Editing a minibinder against a Pseudomonas MqsA family antitoxin

The target is a type II toxin-antitoxin system antitoxin of the MqsA family, from Pseudomonas.

Target sequence: MSSVEKCPCCGAKEAWTKFSEETQEFGPTSSHFSVDDLSGGRCLKCGEELFSPESNKKIVTAINDANRKKNADFVKNVRKNKIGITQGEAVKYLSGGGHNAFSRYENAEVSIPKPLLILMHVLDKEPHLYEEIKKMRVRA

Starting minibinder: MAEFTRYFLAKKGDSVENLKLEVIKTKSFTIEPELIPLDDDYYLVAQTVTISSDDPEEEFEGLRAILKQAKAFKEKYGEDLKSK

This is the structural model for those sequences.
């Protein structure tokens, strides 16, 4: 029995190997992130790889964590530097929820709901609209 | 049913954004693509093959299909994950 298999991509005999417990880095320099303990198959000749389902789960989790951190930094910048309001005011007029809801968003402790993230993108471009939102006096 | 995923990095641009990555379905496997935005300039492209056959030849064909598709797309539009 062969100790290695043929590569599905390039056809090289005895070139397809399994890997495990590998750390790999993903993304460009600007959004680089690292994932530990990965497994899958790789070709020793052409270098093509496939990740196992367990590894895919870890990679997706890392992508979601990176995205949550990026969105946290974004909404903090809009709240603090574009609009110029406190976290309490942001809860009152923008997000609703508990008194620490915006603190948790800005610390990447929870994901920002899509409608709120979209609203913050609008306010990033048009911060003066915050005063119009205050006038609406929306109760949820 | 076996499932495997291939990743590569793609820079945002007209050709990448205009590509409609297609789901490929056969009797023995399905390939599903996803473009995952990373930042203003990049996508991470995920392609997942789900193999529903126990036949070793059909399993090999599914692995071949996803790797060739991912390689061809990467050569046209992608960068290495650690590109320089």
């Amino acid at each position: 029995m062969s100790s290695v298999e043929k590569c599905p991509c390039c056809g090289a005999k005895e070139a397809w190997t399994k890997f495990s417990e590998e750390t790999q880095e993903f993304g460009p320099t600007s959004s680089h992130f690292s994932v530990d303990d990965l497994s899958g198959g790789r070709c020793l000749k052409c270098g093509e790889e496939l990740f196992s389902p367990e590894s895919n789960k870890k990679i997706v989790t890392a992508i979601n964590d990176a995205n949550r951190k990026k969105n946290a930094d974004f909404v903090k910048n809009v709240r603090k530097n574009k609009i110029g309001i406190t976290q309490g005011e942001a809860v009152k007029y923008l997000s609703g929820g508990g008194h620490n809801a915006f603190s948790r968003y800005e610390n990447a402790e929870v994901s920002i709901p899509k409608p709120l993230l979209i609203l913050m993108h609008v306010l990033d471009k048009e911060p003066h609209l915050y005063e119009e939102i205050k006038k609406m006096r929306v109760r949820a | 049913m076996a499932e495997f995923t291939r990743y590569f990095l793609a820079k945002k641009g007209d050709s990448v954004e205009n590509l409609k990555l297609e789901v490929i379905k056969t009797k023995s496997f399905t390939i599903e693509p996803e473009l995952i935005p990373l930042d203003d300039d990049y996508y991470l492209v995920a392609q997942t093959v789900t193999i529903s056959s126990d036949d070793p030849e059909e399993e090999f064909e599914g692995l071949r299909a996803i790797l060739k598709q991912a390689k061809a797309f990467k050569e046209k539009y992608g960068e290495d994950l650690k590109s320089k």

All structures and binding outcomes here are computed predictions, and none has been measured.

The first mutant carries Leu67Phe, in the binder's second helix, where leucine touches the target's Pro8, Cys9, Trp16 and Leu50. The edit is predicted to be helpful. Phenylalanine keeps Pro8, Cys9 and Leu50 and trades Trp16 for Glu48, and its broad ring probably covers this largely nonpolar patch more fully. This mutant becomes the current lead.

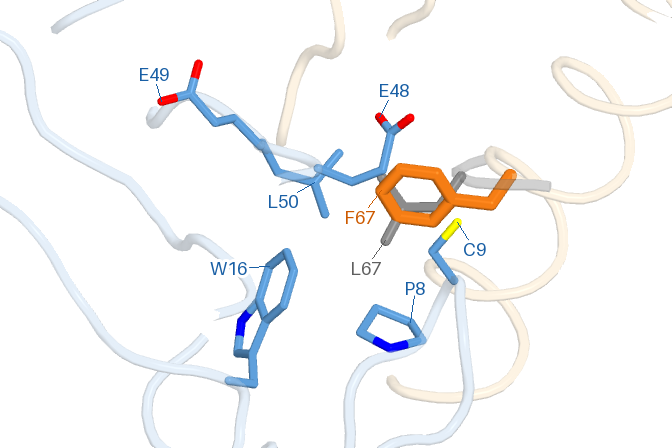
Leu67Phe, with the old side chain in gray, the new one in orange, and target residues including Pro8, Cys9, Trp16, Glu48 and Leu50 in blue. Throughout, dashed lines are the polar contacts of just the one model drawn; some don't hold up in repeat predictions, and the text doesn't count them.

Tyr7Gln alters the binder's first strand, where tyrosine lies against the target's Phe26, Phe51 and Ile59 and hydrogen-bonds to Asn56. This is predicted to be very harmful. Glutamine still reaches Asn56 and Ile59 but loses both phenylalanines, suggesting that the hydrogen bond is not enough without the aromatic ring.

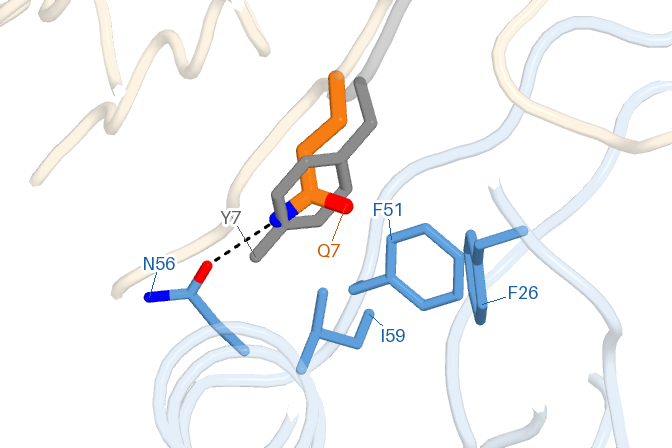
Tyr7Gln beside the target's Phe26, Phe51, Asn56 and Ile59.

On the same strand, Phe4Leu replaces a ring that touches the target's Met1 and Leu50. The swap is predicted to be harmless, with no real gain. Leucine retains only Leu50, so the Met1 contact seems dispensable. The current lead keeps Phe4.

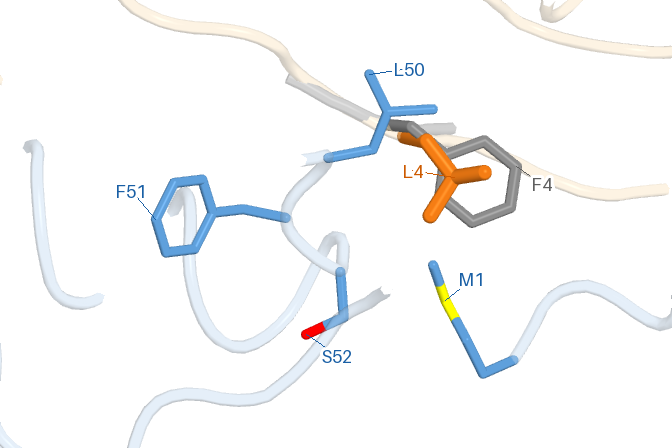
Phe4Leu near the target's Met1, Leu50, Phe51 and Ser52.

The next mutant combines Leu44Phe and Ser52Tyr. In the binder's third strand, Leu44 only grazes the target's Ile63, while Ser52 sits in a loop with no lasting hold on the target. Together the edits are predicted to be helpful, and both enter the current lead. Phe44 meets the target's Phe26, Phe33 and Ile63, and the binder's Leu38 shifts from Ile63 toward Pro28, Ser31 and Asn67. Tyr52 makes no regular contact. A good fit between aromatic rings is a plausible explanation, although neither edit is tested alone.

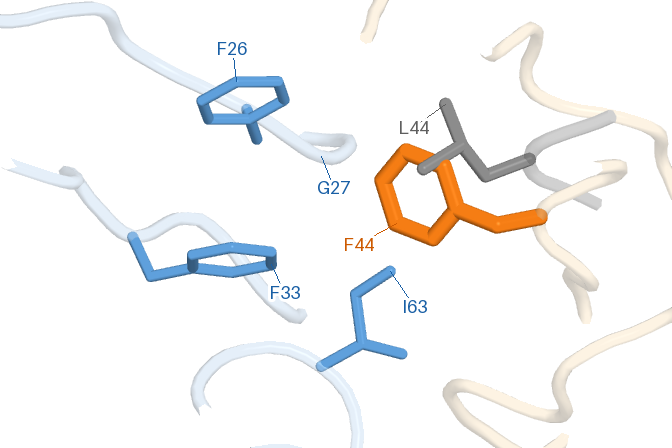
Leu44Phe among the target's Phe26, Gly27, Phe33 and Ile63.

Arg6Ile changes a first-strand residue that forms a salt bridge with the target's Glu48 and leans on Leu50. It is predicted to be harmful. Isoleucine keeps Leu50 but cannot pair with a charge. The binder's Lys74 takes up a salt bridge with Glu48, apparently without making good the loss.

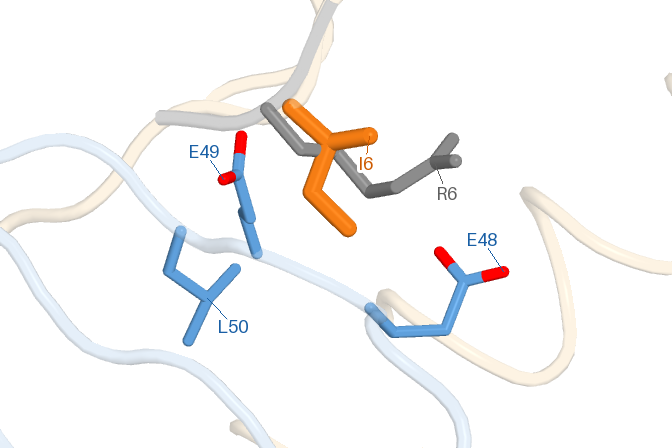
Arg6Ile next to the target's Glu48, Glu49 and Leu50.

In the binder's second strand, Leu38Ile edits a residue that touches the target's Pro28 and Ser31 and hydrogen-bonds to Asn67 through its backbone. The change is predicted to be harmless but no improvement, so leucine stays. Isoleucine preserves the side-chain contacts, and the bond to Asn67 passes to the backbone of the binder's Pro37. Either branched hydrocarbon seems to serve.

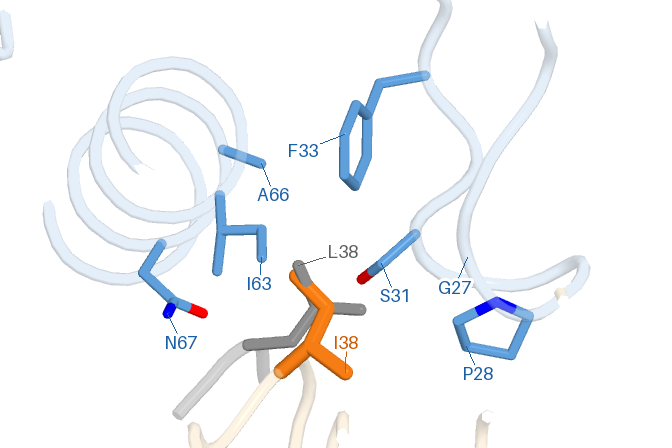
Leu38Ile with the target's Pro28, Ser31, Phe33, Ile63 and Asn67.

Asp40Glu lengthens a binder loop residue that just brushes the target's His121. This mutant is predicted to be neutral and is not kept. Glutamate finds no consistent partner, as might be expected at the fringe of an interface.

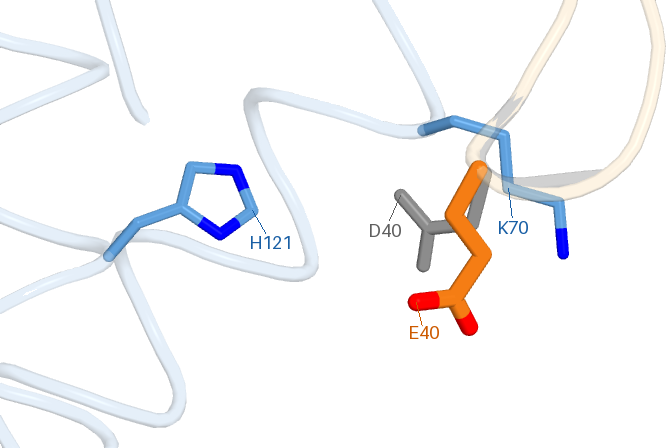
Asp40Glu near the target's Lys70 and His121.

Phe44Trp enlarges the binder ring that sits against the target's Phe26, Phe33 and Ile63. The result is predicted to be severely harmful. Tryptophan keeps those neighbors and adds Gly27, so the contact pattern alone does not explain the drop. The larger ring may crowd the site, and touching more residues need not mean fitting better.

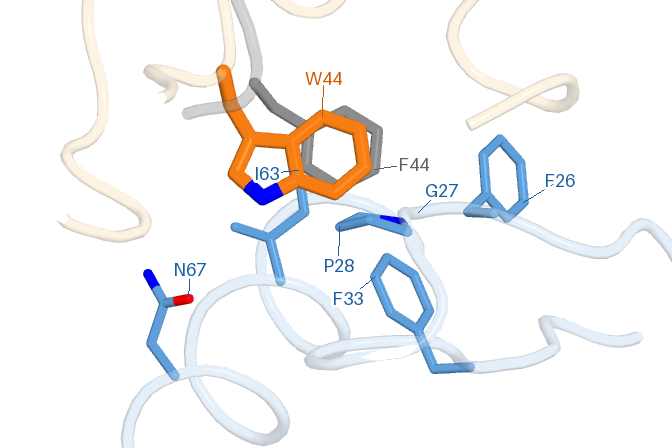
Phe44Trp amid the target's Phe26, Gly27, Pro28, Phe33 and Ile63.

Phe44Asp puts a short acid in place of the same ring, the partner of the target's Phe26, Phe33 and Ile63. It is predicted to be highly harmful. Aspartate loses both phenylalanines and hardly reaches Ile63, and a charge is costly to bury in oily surroundings. Taken with the tryptophan mutant, this suggests a site that needs a hydrophobic group of the right size.

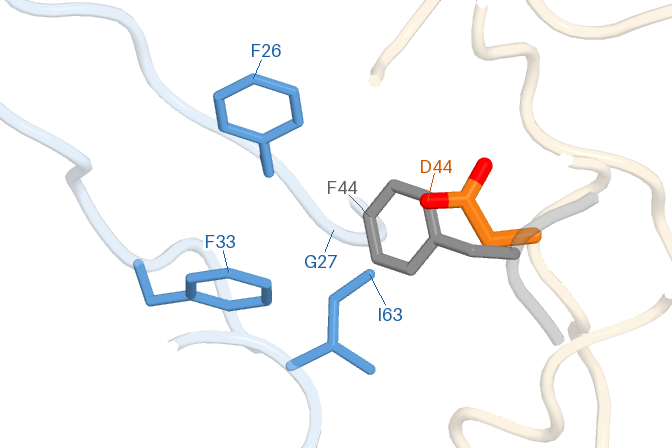
Phe44Asp facing the target's Phe26, Gly27, Phe33 and Ile63.

Phe4Glu introduces a charge where the binder's phenylalanine rests on the target's Leu50. The edit is predicted to be harmless, leaving the current lead as it is. Glutamate also touches Leu50, presumably through its carbon stem. Since leucine and glutamate are both tolerated, this position is probably fairly exposed.

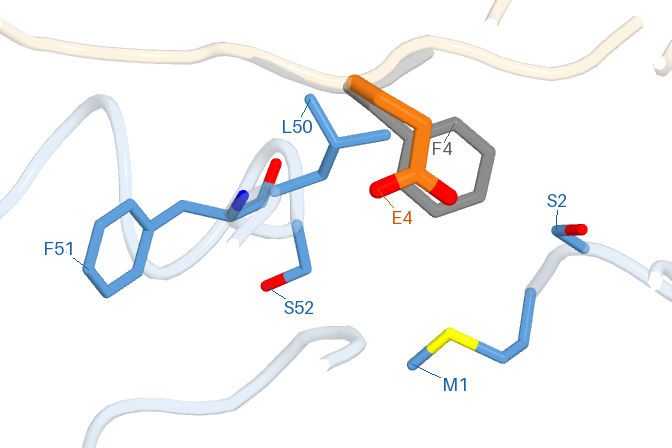
Phe4Glu near the target's Met1, Ser2, Leu50, Phe51 and Ser52.

Another mutant pairs Phe4Pro with Tyr7Arg. In the current lead, Phe4 touches the target's Leu50, while Tyr7 contacts Phe51, Ile59 and Ile63 and hydrogen-bonds to Asn56. The pair is predicted to be harmful. Proline holds on to Leu50, and arginine keeps Asn56 and Ile59 but gives up Phe51 and Ile63. The missing tyrosine ring could be responsible, but proline can also disturb a strand, and this mutant cannot separate the two.

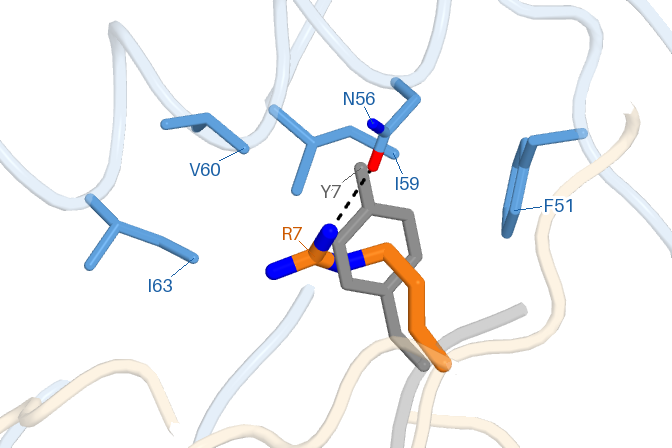
Tyr7Arg with the target's Phe51, Asn56, Ile59, Val60 and Ile63.

Glu3Ile and Thr5Val come together in the binder's first strand. Glu3 touches the target's Pro53, and Thr5 lies against Asn56 while forming a backbone-to-backbone hydrogen bond with Phe51. The combination is predicted to be harmless, and neither edit is carried forward. All these contacts survive. A backbone bond needs no particular side chain, and the extra hydrophobicity appears to add nothing.

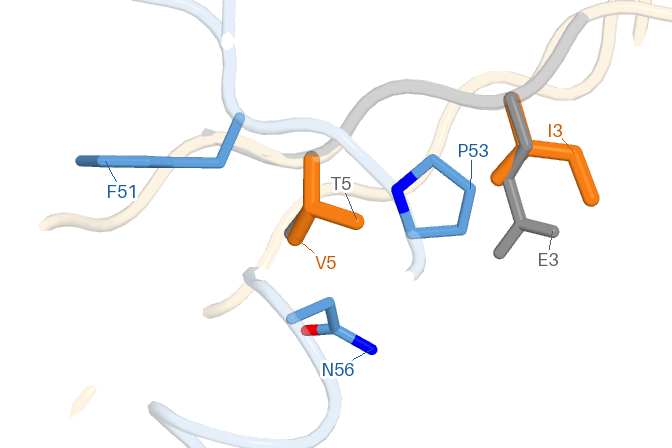
Glu3Ile and Thr5Val alongside the target's Phe51, Pro53 and Asn56.

Tyr42Ile replaces a third-strand binder residue that rests against the target's Pro28. This edit is predicted to be strongly harmful. Isoleucine still touches Pro28, and the small shifts elsewhere do not clearly account for so large a loss. Aromatic faces stack well on proline rings, which a branched side chain may imitate poorly.

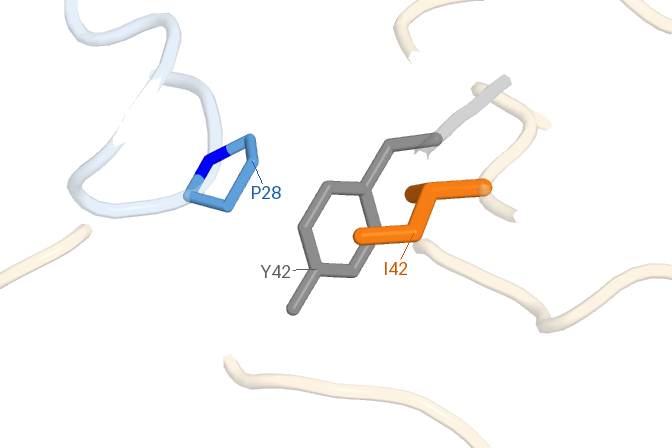
Tyr42Ile at the target's Pro28.

Leu38Pro and Tyr42Phe change two binder residues that share the target's Pro28, with Leu38 also touching Ser31 and bonding to Asn67 through its backbone. This double mutant is predicted to be very harmful. Phe42 stays on Pro28, but Pro38 loses hold of the target, and the binder's Asp39 drops its hydrogen bond to Ser31. Proline may distort the second strand, though a cost from removing the tyrosine hydroxyl cannot be excluded.

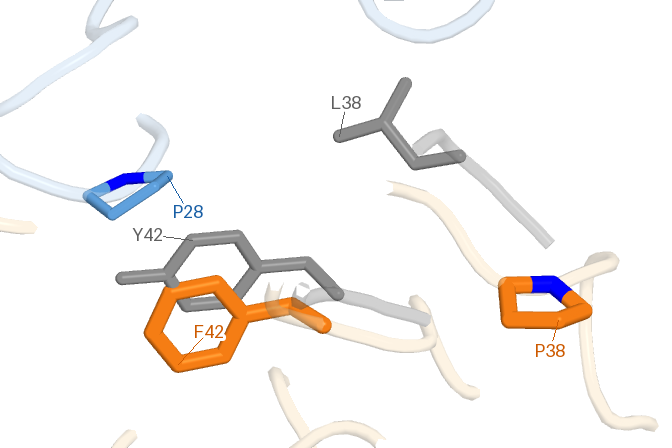
Leu38Pro and Tyr42Phe near the target's Pro28, with the old binder laid onto the new pose.

Tyr7Arg now appears alone, replacing the binder's contact with the target's Phe51, Ile59 and Ile63 and its hydrogen-bond partner for Asn56. By itself it is predicted to be harmful, so the earlier loss does not require Phe4Pro. Like glutamine, arginine keeps only Asn56 and Ile59. Both results suggest that a flexible polar chain is a poor substitute for a ring here.

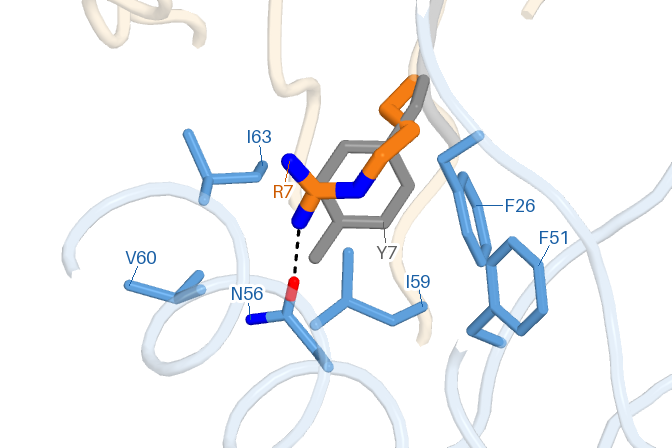
Tyr7Arg beside the target's Phe26, Phe51, Asn56, Ile59 and Ile63.

Thr5Ser removes a methyl group from the binder residue that touches the target's Asn56 and pairs with the backbone of Phe51. The edit is predicted to be helpful, and it joins the current lead. Serine keeps both interactions and adds a hydrogen bond to Asn56, against which the binder's Tyr7 now also settles. The unbranched side chain probably aims its hydroxyl more freely than threonine, while valine has none to offer.

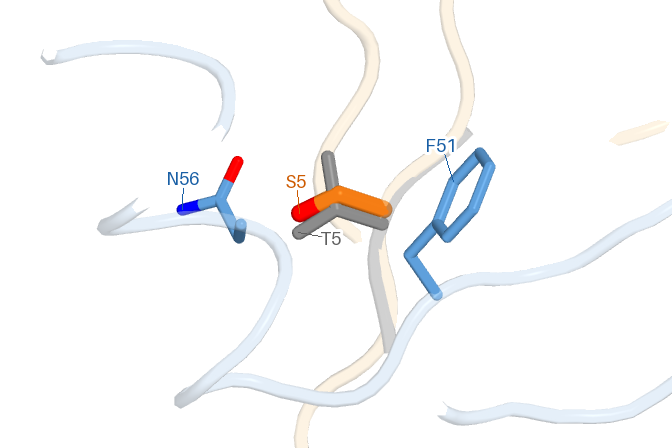
Thr5Ser beside the target's Phe51 and Asn56.

Asp39His and Asp40Asn remove neighboring acids from the binder. Asp39 hydrogen-bonds to the target's Ser30 and Ser31, and Asp40 lightly touches His121. The mutant is predicted to be harmful. His39 leaves the serines for Lys70 and a backbone bond to Asn67, while Asn40 remains marginal. Losing the serine bonds is a likely cause, but the edits are not separated, so the current lead keeps both aspartates.

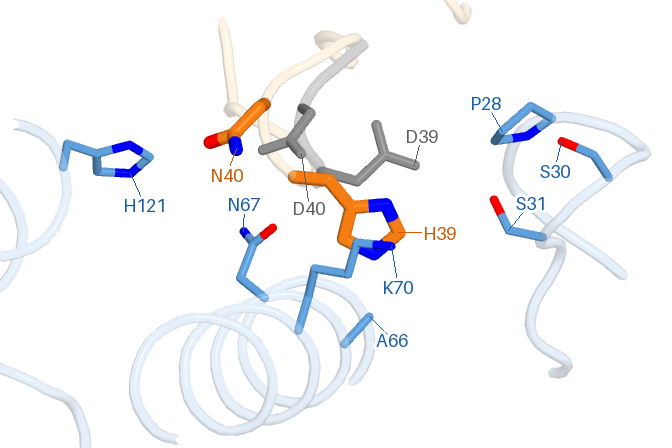
Asp39His and Asp40Asn near the target's Ser30, Ser31, Asn67, Lys70 and His121.

The best design overall carries Thr5Ser, Leu44Phe, Ser52Tyr and Leu67Phe. It is predicted to bind far better than the starting minibinder, with a confidently modelled interface.

Final sequence: MAEFSRYFLAKKGDSVENLKLEVIKTKSFTIEPELIPLDDDYYFVAQTVTIYSDDPEEEFEGLRAIFKQAKAFKEKYGEDLKSK

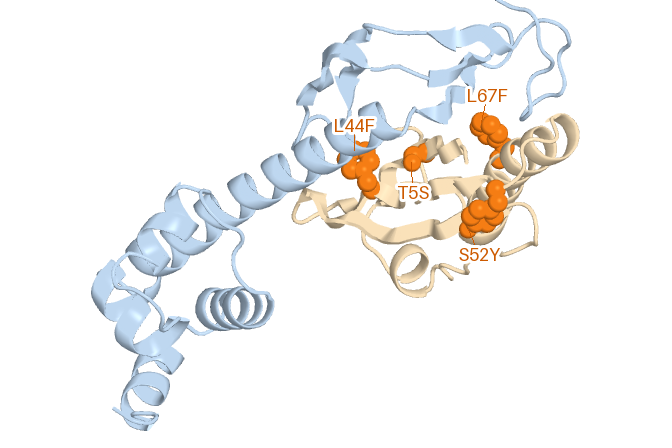
The final complex, with the target in pale blue, the binder in pale orange and the side chains that differ from the start as orange spheres.

For this target, the predictions favor well-fitted aromatic rings at several binder positions: Tyr7 against the target's Phe51, Asn56 and Ile59, Tyr42 on its Pro28, Phe44 among its Phe26, Phe33 and Ile63, and Phe67 over its Pro8, Cys9, Trp16 and Leu50. The binder's Phe60, Leu63 and Ile66 extend that last patch, though they are untested.

Around these rings, the predictions favor specific polar partners. The binder's Ser5 bonds to the target's Asn56 and to the backbone of its Phe51, Arg6 pairs with the target's Glu48, and Asp39 probably helps by holding the target's Ser30 and Ser31. Binder position 38 accepts leucine or isoleucine, while positions 3, 4 and 40 appear tolerant of the changes tried.

The predictions argue against giving the binder a flexible polar chain at position 7, isoleucine at 6 or 42, a charge or an oversized ring at 44 and, less certainly, proline at 38.